# Side-chain swaps in a nanobody against asparaginyl-tRNA synthetase

The target is asparaginyl-tRNA synthetase from Gammaproteobacteria.

Target sequence: MSVVPVADVLQGRVAVDSEVTVRGWVRTRRDSKAGISFLAVYDGSCFDPVQAVINNSLPNYNEDVLRLTTGCSVIVTGKVVASPGQGQSFEIQATTVEVTGWVEDPDNLSDGGKTPQYRISA

Starting nanobody, numbered sequentially along the chain: QLQLVESGGGLVQAGGSLRLSCTASGSTGKMGWFRQGPGKEREFVAVIEVSDGFTYYVDSVKGRFTISRDNAKNTLYLQMNSLKSEDTAVYYCAARPTTSPSDDIYWGKGTRVTVSS

In silico complex, binder last:
Amino acid sequence: MSVVPVADVLQGRVAVDSEVTVRGWVRTRRDSKAGISFLAVYDGSCFDPVQAVINNSLPNYNEDVLRLTTGCSVIVTGKVVASPGQGQSFEIQATTVEVTGWVEDPDNLSDGGKTPQYRISA
Amino acid sequence: QLQLVESGGGLVQAGGSLRLSCTASGSTGKMGWFRQGPGKEREFVAVIEVSDGFTYYVDSVKGRFTISRDNAKNTLYLQMNSLKSEDTAVYYCAARPTTSPSDDIYWGKGTRVTVSS
């Protein structure tokens, strides 16, 4: 399996039932009473985020997934499926979610006028 | 239908700056910029969500380009600083209308930016 752009998932360039990895930033998280969270992830490849569907059975669900807020950096691996949602083409049924960067203040978004990695490395 | 008119393109030397504008004929919920360089596919540059001001940029332009919007004028801007020859492209404004919840993205006709060395 390989890291793919969000654009490739949304445009149907990745075969249904393939396992892929996307890397990006959280736009929103919505939690359902059925024990499923929906994570919208931008990666800079296109206009729209991809939806990752996350079951509460993930080992780090309570510790990590439920703490995700806008701007957190994530790596999501999962299976590409056709989305049942209106206005969506494809989504990812997540098998892993790794948090690579936390945001303590929602105003501190990665693109909200800040470029932290570049400032630090320069 | 939503109409988008870009302006501000031109010829500029490397290291220079340009500001692109895009005026929309109607209400928008999401606006952004794409570009197509010579012999390349159209690529995402930046997006702004009108409702909360969330912005996001392709890595190659972070720190150099700034997307912004004047809500009163219904106008999207792209401030491009520290321009490089690889920024040479036709820049397209893109938008999703507020009053149409469909997946439709409307495109402008583009404005040409040429960065000379």
């Amino acid at each position: 399996m390989s890291v793919v752009p969000v654009a490739d998932v949304l445009q149907g360039r990745v075969a249904v039932d393939s396992e892929v990895t996307v890397r990006g930033w959280v736009r929103t998280r919505r939690d359902s009473k059925a024990g499923i969270s929906f994570l919208a992830v931008y990666d800079g490849s296109c206009f729209d985020p991809v939806q990752a569907v996350i079951n509460n059975s993930l080992p780090n669900y309570n510790e990590d997934v439920l703490r995700l807020t806008t701007g957190c950096s994530v790596i999501v691996t999962g299976k590409v499926v056709a989305s049942p949602g209106q206005g969506q083409s494809f989504e990812i049924q997540a098998t892993t979610v790794e948090v690579t960067g936390w945001v303590e203040d929602p105003d501190n978004l990665s693109d909200g006028g800040k470029t932290p990695q570049y400032r630090i490395s320069a | 239908q939503l109409q988008l008119v870009e302006s501000g393109g031109g010829l500029v030397q490397a290291g220079g700056s340009l500001r692109l504008s895009c005026t929309a004929s109607g209400s928008t919920g999401k606006m952004g910029w794409f570009r197509q360089g010579p012999g390349k596919e159209r690529e995402f540059v930046a997006v702004i969500e009108v409702s909360d001001g969330f912005t996001y940029y392709v890595d190659s332009v972070k720190g150099r380009f700034t997307i912004s919007r004047d809500n009163a004028k219904n106008t999207l801007y792209l401030q491009m600083n520290s321009l490089k020859s690889e920024d040479t492209a036709v820049y397209y404004c893109a938008a999703r209308p507020t009053t149409s919840p469909s997946d439709d993205i409307y495109w402008g006709k583009g404005t040409r930016v040429t960065v000379s060395s």

All structures here are predicted, and all effects on binding are computed from them rather than measured.

## Round 1: p.Asp52Gln

The first swap puts a neutral amide in place of Asp52, in the binder's CDR2. The starting design has no reliable placement on the target, so we cannot assign the aspartate a partner. With p.Asp52Gln, predicted affinity worsens, and the start remains the parent. The variant's placement is also uncertain, leaving no contacts to explain the loss.

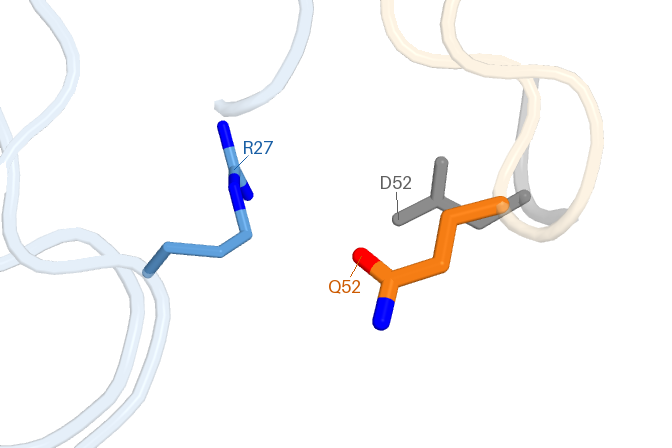
The p.Asp52Gln swap near target Arg27, with the parent overlaid on the variant's pose, the old side chain gray, the new one orange and the target blue. Each close-up shows one of several predicted models, with close polar atoms joined by dashes; some don't hold up in repeat predictions, and the text doesn't count them.

## Round 2: p.Pro101Ile

Binder Pro101, in CDR3 and likewise without assignable contacts, becomes isoleucine. The binder bearing p.Pro101Ile is expected to engage the target about as tightly as the parent does. Neither docks convincingly, so this says little about the position, and proline stays.

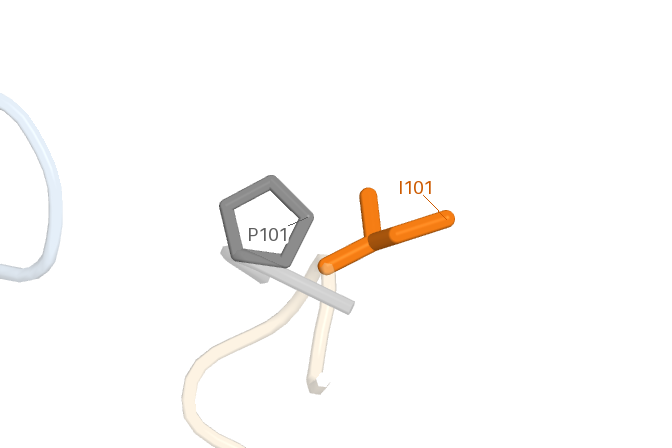
The p.Pro101Ile swap, with no target residue close enough to draw.

## Round 3: p.Pro97Leu

Leucine replaces the binder's other CDR3 proline, Pro97, whose contacts are also unknown. The computed result for p.Pro97Leu is far tighter binding, and this variant becomes the parent. The complex now has a defined pose, yet Leu97 makes no consistent contact with the target. The benefit is presumably indirect: removing proline's backbone constraint may let the loop present its other residues better.

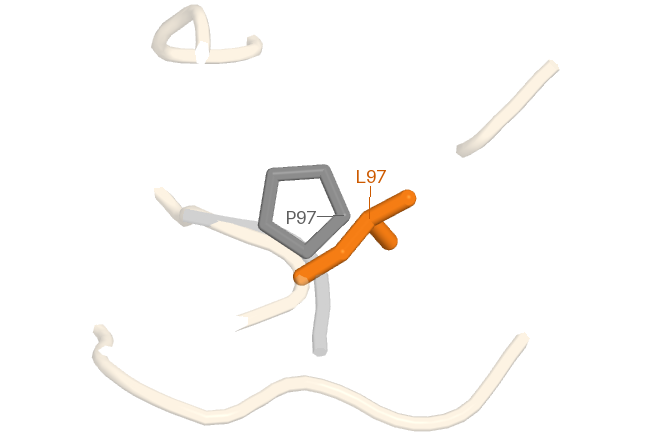
The p.Pro97Leu swap, with no target residue within drawing range.

## Round 4: p.Ile105Leu

Ile105, near the end of the binder's CDR3, rests against Phe47 in a target loop and is changed to its isomer. Think of p.Ile105Leu as a predicted upgrade to binding, which is carried forward. Leu105 meets the same ring, so the contacts alone do not explain the gain. Moving the branch one carbon outward may give a more comfortable fit.

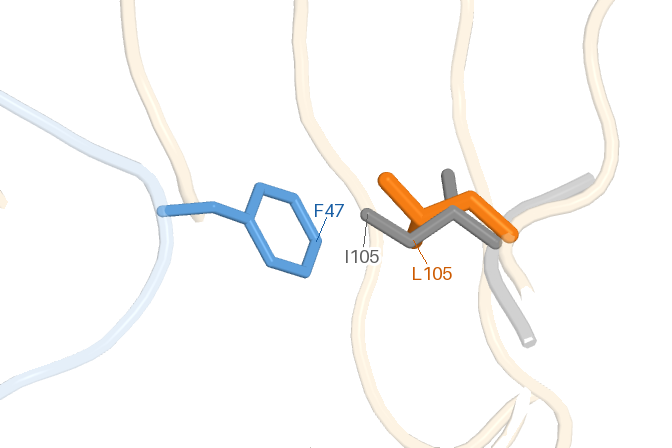
The p.Ile105Leu swap beside target Phe47.

## Round 5: p.Gly32Leu

Binder Gly32, on the strand following CDR1, only grazes target Phe47. With p.Gly32Leu, modelled affinity falls sharply, and the parent is kept. The variant no longer settles into a dependable pose. Glycine's lack of a side chain probably leaves room that the target's ring or neighboring binder residues need.

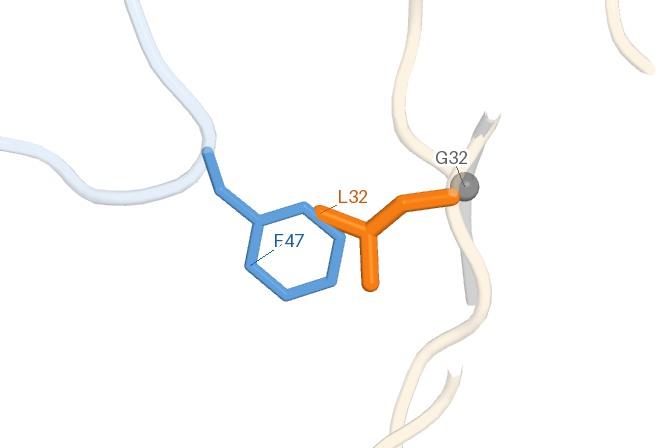
The p.Gly32Leu variant overlaid on the parent's pose, with target Phe47.

## Round 6: p.Pro101Asn

In the current parent, binder Pro101 lies against target Asp48 and Gly87. The binder bearing p.Pro101Asn is predicted to hold the target less tightly than the parent does, so proline is retained. Asn101 finds no lasting partner, suggesting that the ring supplies useful packing. Isoleucine was tolerated here earlier, but in a binder that may have had little organized interface to lose.

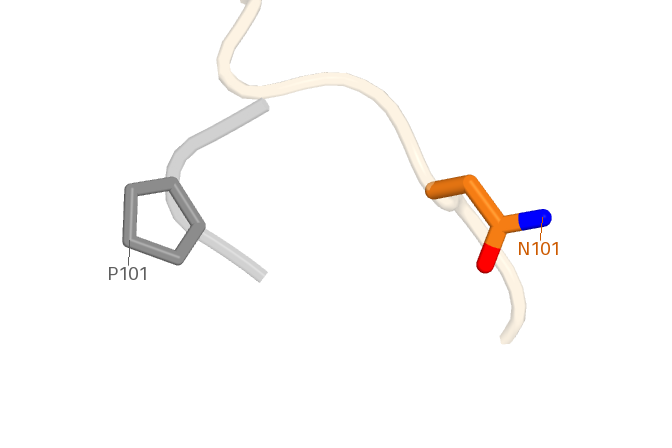
The p.Pro101Asn swap, with the parent overlaid on the variant's pose and no target residue near enough to show.

## Round 7: p.Val47Trp

Binder Val47, on the strand leading into CDR2, touches target Phe47 (the shared number is a coincidence). For p.Val47Trp, the calculation gives much weaker binding, and the swap is dropped. No trustworthy pose remains. Tryptophan is also hydrophobic, but its indole is probably too large for the space beside the target's ring.

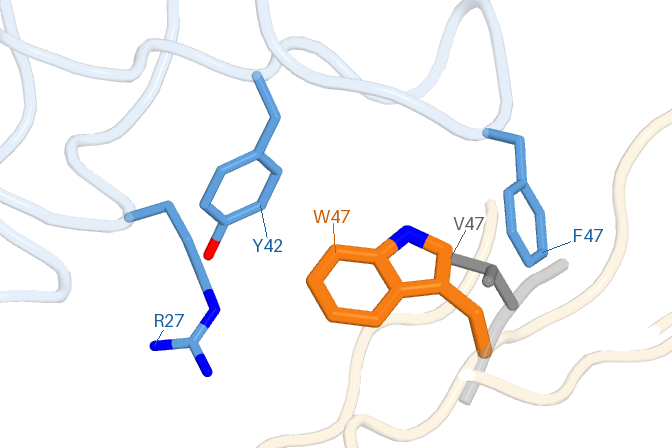
The p.Val47Trp swap with target Arg27, Tyr42 and Phe47.

## Round 8: p.Tyr56Asn

Binder Tyr56, at the far end of CDR2, leans on target Tyr42, Gly44 and Cys46 and hydrogen-bonds to the target backbone at Cys46, Phe47 and Asp48. Consider p.Tyr56Asn a large downgrade to predicted binding, so tyrosine stays. The variant cannot be placed with confidence. Asparagine can form hydrogen bonds, but it likely lacks the reach to make these and has no ring for packing.

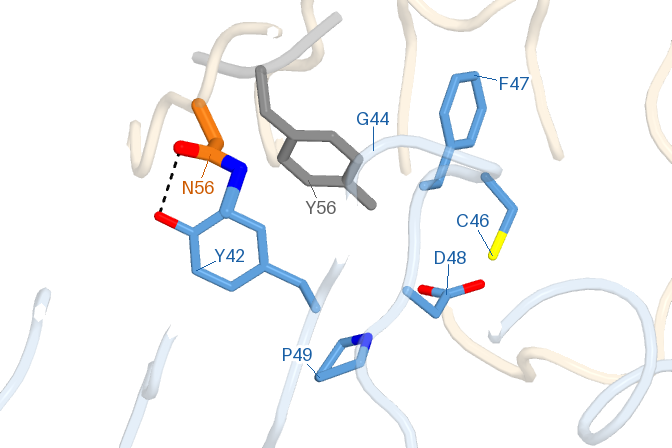
The p.Tyr56Asn swap with target Tyr42, Gly44 and Cys46 through Pro49.

## Round 9: p.Thr55Ala

Next door in CDR2, binder Thr55 has no persistent contact with the target and is trimmed to alanine. With p.Thr55Ala, predicted affinity improves, giving a new parent. Ala55 has no regular partner either, so direct contacts do not account for this. The smaller residue might help seat its binder neighbors, Phe54 and Tyr56.

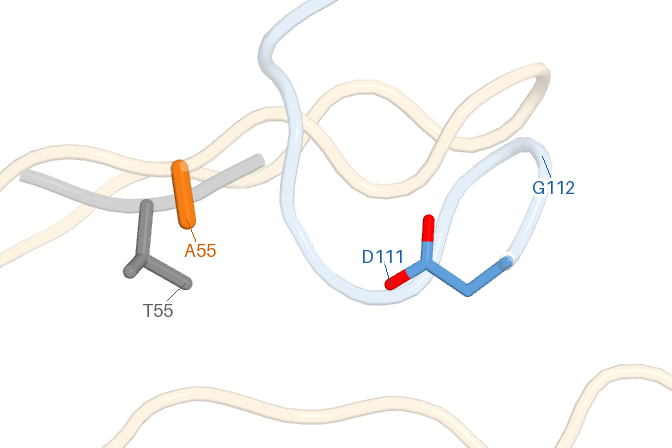
The p.Thr55Ala swap with target Asp111 and Gly112.

## Round 10: p.Tyr56Arg

Arginine now replaces binder Tyr56, which in this parent touches target Tyr42 and Gly44 and retains its bonds to the target backbone. The binder bearing p.Tyr56Arg is expected to engage far less tightly than the parent, and is set aside. The pose shifts, leaving Arg56 against target Trp25 and Tyr42 without those bonds. Length and hydrogen-bond donors alone apparently cannot reproduce tyrosine's geometry.

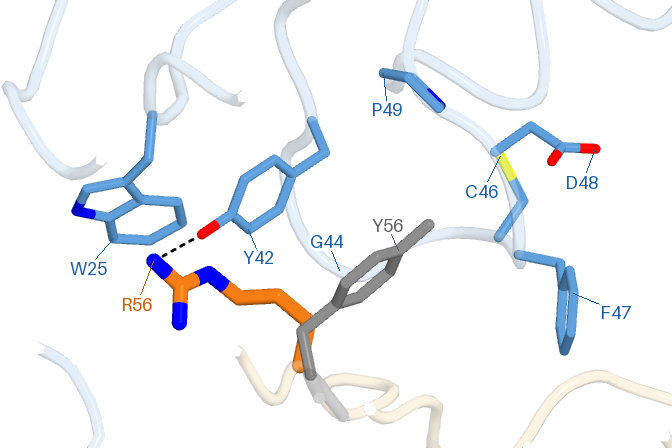
The p.Tyr56Arg swap with target Trp25, Tyr42 and the loop around Phe47.

## Round 11: p.Lys30Ala

Lys30, in the binder's CDR1, lies along target Phe47, hydrogen-bonds to that residue's backbone and forms a salt bridge with target Asp48. Computed binding for p.Lys30Ala is far weaker, so lysine is kept. The docking becomes uncertain, plausibly because a methyl group replaces neither the long aliphatic stem nor the charged tip.

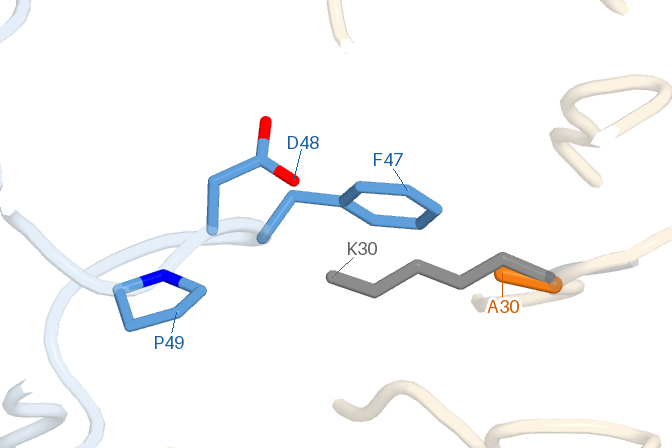
The p.Lys30Ala variant overlaid on the parent's pose, with target Phe47, Asp48 and Pro49.

## Round 12: p.Arg96Asn

From CDR3, binder Arg96 also contacts target Phe47 and pairs with target Asp48. Read p.Arg96Asn as a major downgrade to modelled binding, leaving the parent unchanged. The binder shifts, the salt bridge is gone and Asn96 merely brushes the phenylalanine. As at binder position 30, a long, positive side chain seems suited to serving the adjacent aromatic and acidic residues together.

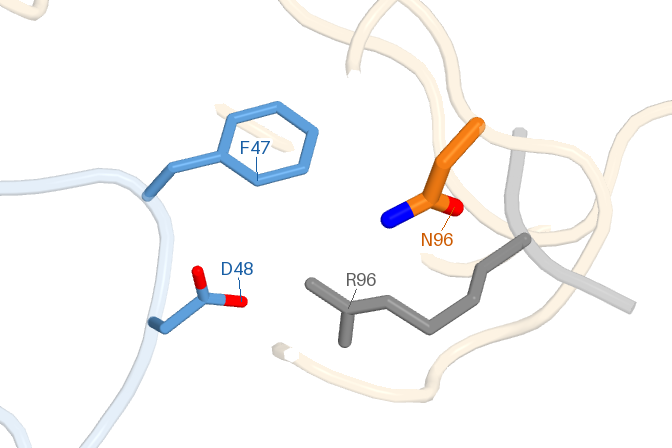
The p.Arg96Asn swap with target Phe47 and Asp48.

## Round 13: p.Asp52Pro

In the present complex, binder Asp52 forms a salt bridge with Arg27 on a target strand. With p.Asp52Pro, predicted affinity drops steeply, and the aspartate is retained. The variant has no well-defined binding mode. Proline removes the negative charge and may also distort the CDR2 turn, and this swap cannot separate the two effects.

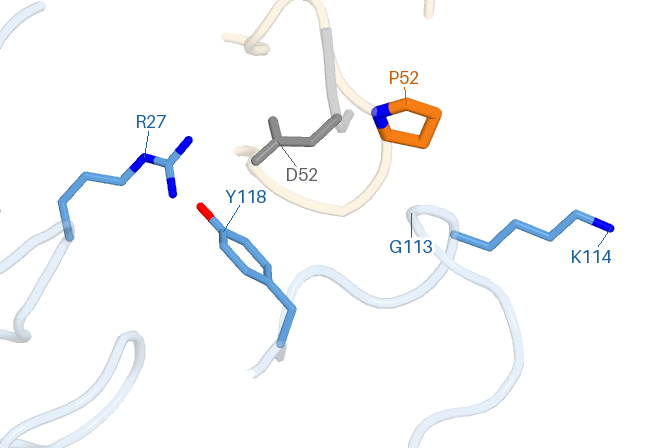
The p.Asp52Pro variant overlaid on the parent's pose, with target Arg27, Gly113, Lys114 and Tyr118.

## Round 14: p.Tyr56Phe

This swap removes only the hydroxyl from binder Tyr56, the residue that meets target Tyr42 and Gly44 and bonds to the loop backbone. The binder bearing p.Tyr56Phe is predicted to grip much less tightly than the parent, which is kept. In a shifted pose, Phe56 sits against target Trp25 and Tyr42 and lacks the backbone bonds. Binder Lys30 gains a hydrogen bond to target Tyr42, evidently too little to compensate. Together with the asparagine and arginine variants, this suggests that the site needs a hydroxyl held at the end of a rigid ring.

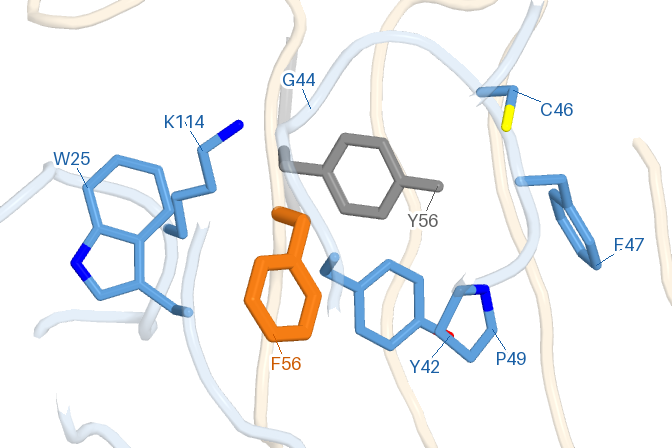
The p.Tyr56Phe swap among target residues including Trp25, Tyr42, Cys46 and Phe47.

## Round 15: p.Leu105Ser

Binder Leu105, which presses against target Phe47, becomes a small polar residue. The prediction for p.Leu105Ser is far weaker binding, so leucine stays. Ser105 keeps no stable contact with the target. Since isoleucine and leucine both reach the ring, hydrophobic bulk is the likely requirement, with shape deciding between the two.

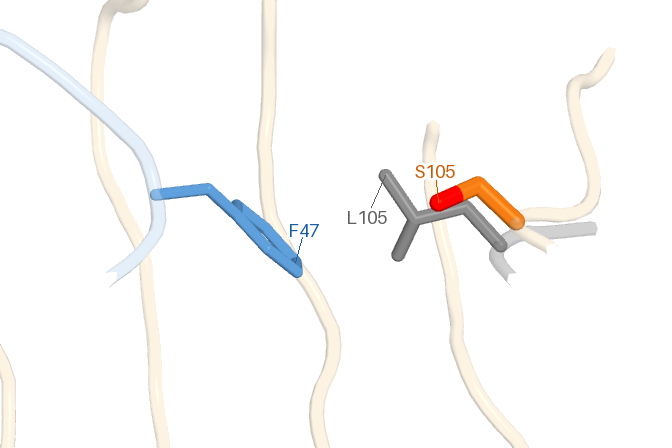
The p.Leu105Ser swap beside target Phe47.

## Round 16: p.Gly32Ile

Isoleucine takes the place of binder Gly32, which makes only glancing contact with target Phe47. Think of p.Gly32Ile as a severe downgrade to expected binding, and one that is not carried forward. As with leucine, no convincing pose emerges. Both branching patterns fare badly, which points to bulk as the problem, although smaller side chains are untested.

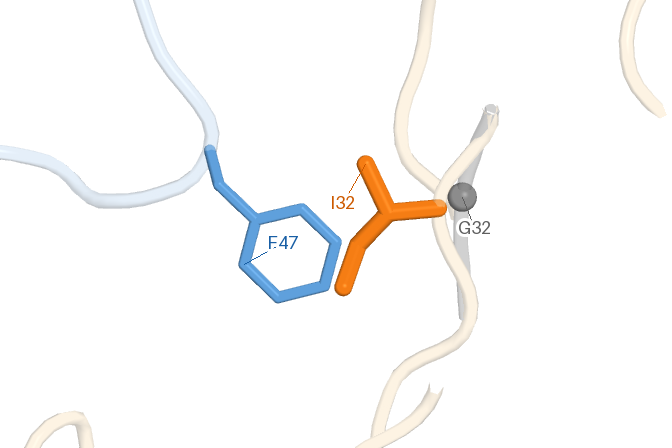
The p.Gly32Ile variant overlaid on the parent's pose, with target Phe47.

## Round 17: p.Asp52Tyr

Binder Asp52, the salt-bridge partner of target Arg27, becomes a large neutral aromatic. With p.Asp52Tyr, computed affinity worsens greatly, and the parent stands. The binder's position is again unresolved. Glutamine, proline and tyrosine differ widely in shape but all lack the carboxylate, so lost charge is the simplest common explanation, though glutamine was tested before there was a clear pose.

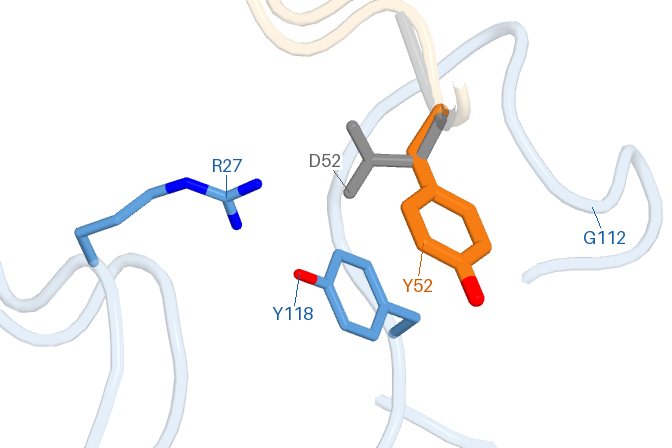
The p.Asp52Tyr variant overlaid on the parent's pose, with target Arg27, Gly112 and Tyr118.

## The design with p.Thr55Ala, p.Pro97Leu and p.Ile105Leu

The best-ranked design in the series carries these three swaps. It has a confidently modelled interface and is predicted to bind far better than the start.

Final sequence: QLQLVESGGGLVQAGGSLRLSCTASGSTGKMGWFRQGPGKEREFVAVIEVSDGFAYYVDSVKGRFTISRDNAKNTLYLQMNSLKSEDTAVYYCAARLTTSPSDDLYWGKGTRVTVSS

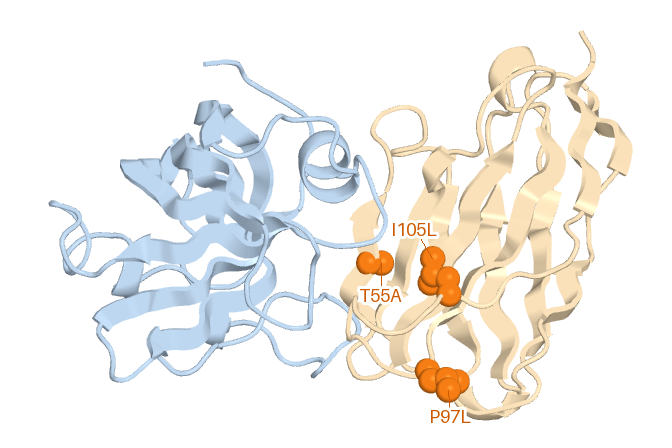
The whole complex, with the target pale blue, the binder pale orange and the side chains from p.Thr55Ala, p.Pro97Leu and p.Ile105Leu as orange spheres.

## What this target wants from a binder

The predictions favor a snug hydrophobic pocket around target Phe47, built from binder Phe34, Phe44, Val47 and Leu105, with Gly32 apparently leaving room. They also favor long, positive side chains at binder positions 30 and 96, which flank that ring and form salt bridges with target Asp48. Binder Pro101 adds packing against target Asp48 and Gln88.

Around CDR2, the preference is for tyrosine at binder position 56, bonding to the target backbone from Cys46 to Asp48, and for an acid at 52, which joins binder Glu49 in pairing with target Arg27. Binder Phe54 covers target Arg27, Tyr42 and Thr70. The roles of binder Phe34, Phe44, Glu49 and Phe54 rest on the modelled structure alone, since none is varied. Leucine at binder position 97 and alanine at 55 are favored too, probably for indirect reasons.

In the binder, the predictions argue against proline at 97, large side chains at 32 or 47, and small polar residues at 101 or 105. They also disfavor losing the charges at 30, 52 or 96, and replacing Tyr56, even with phenylalanine.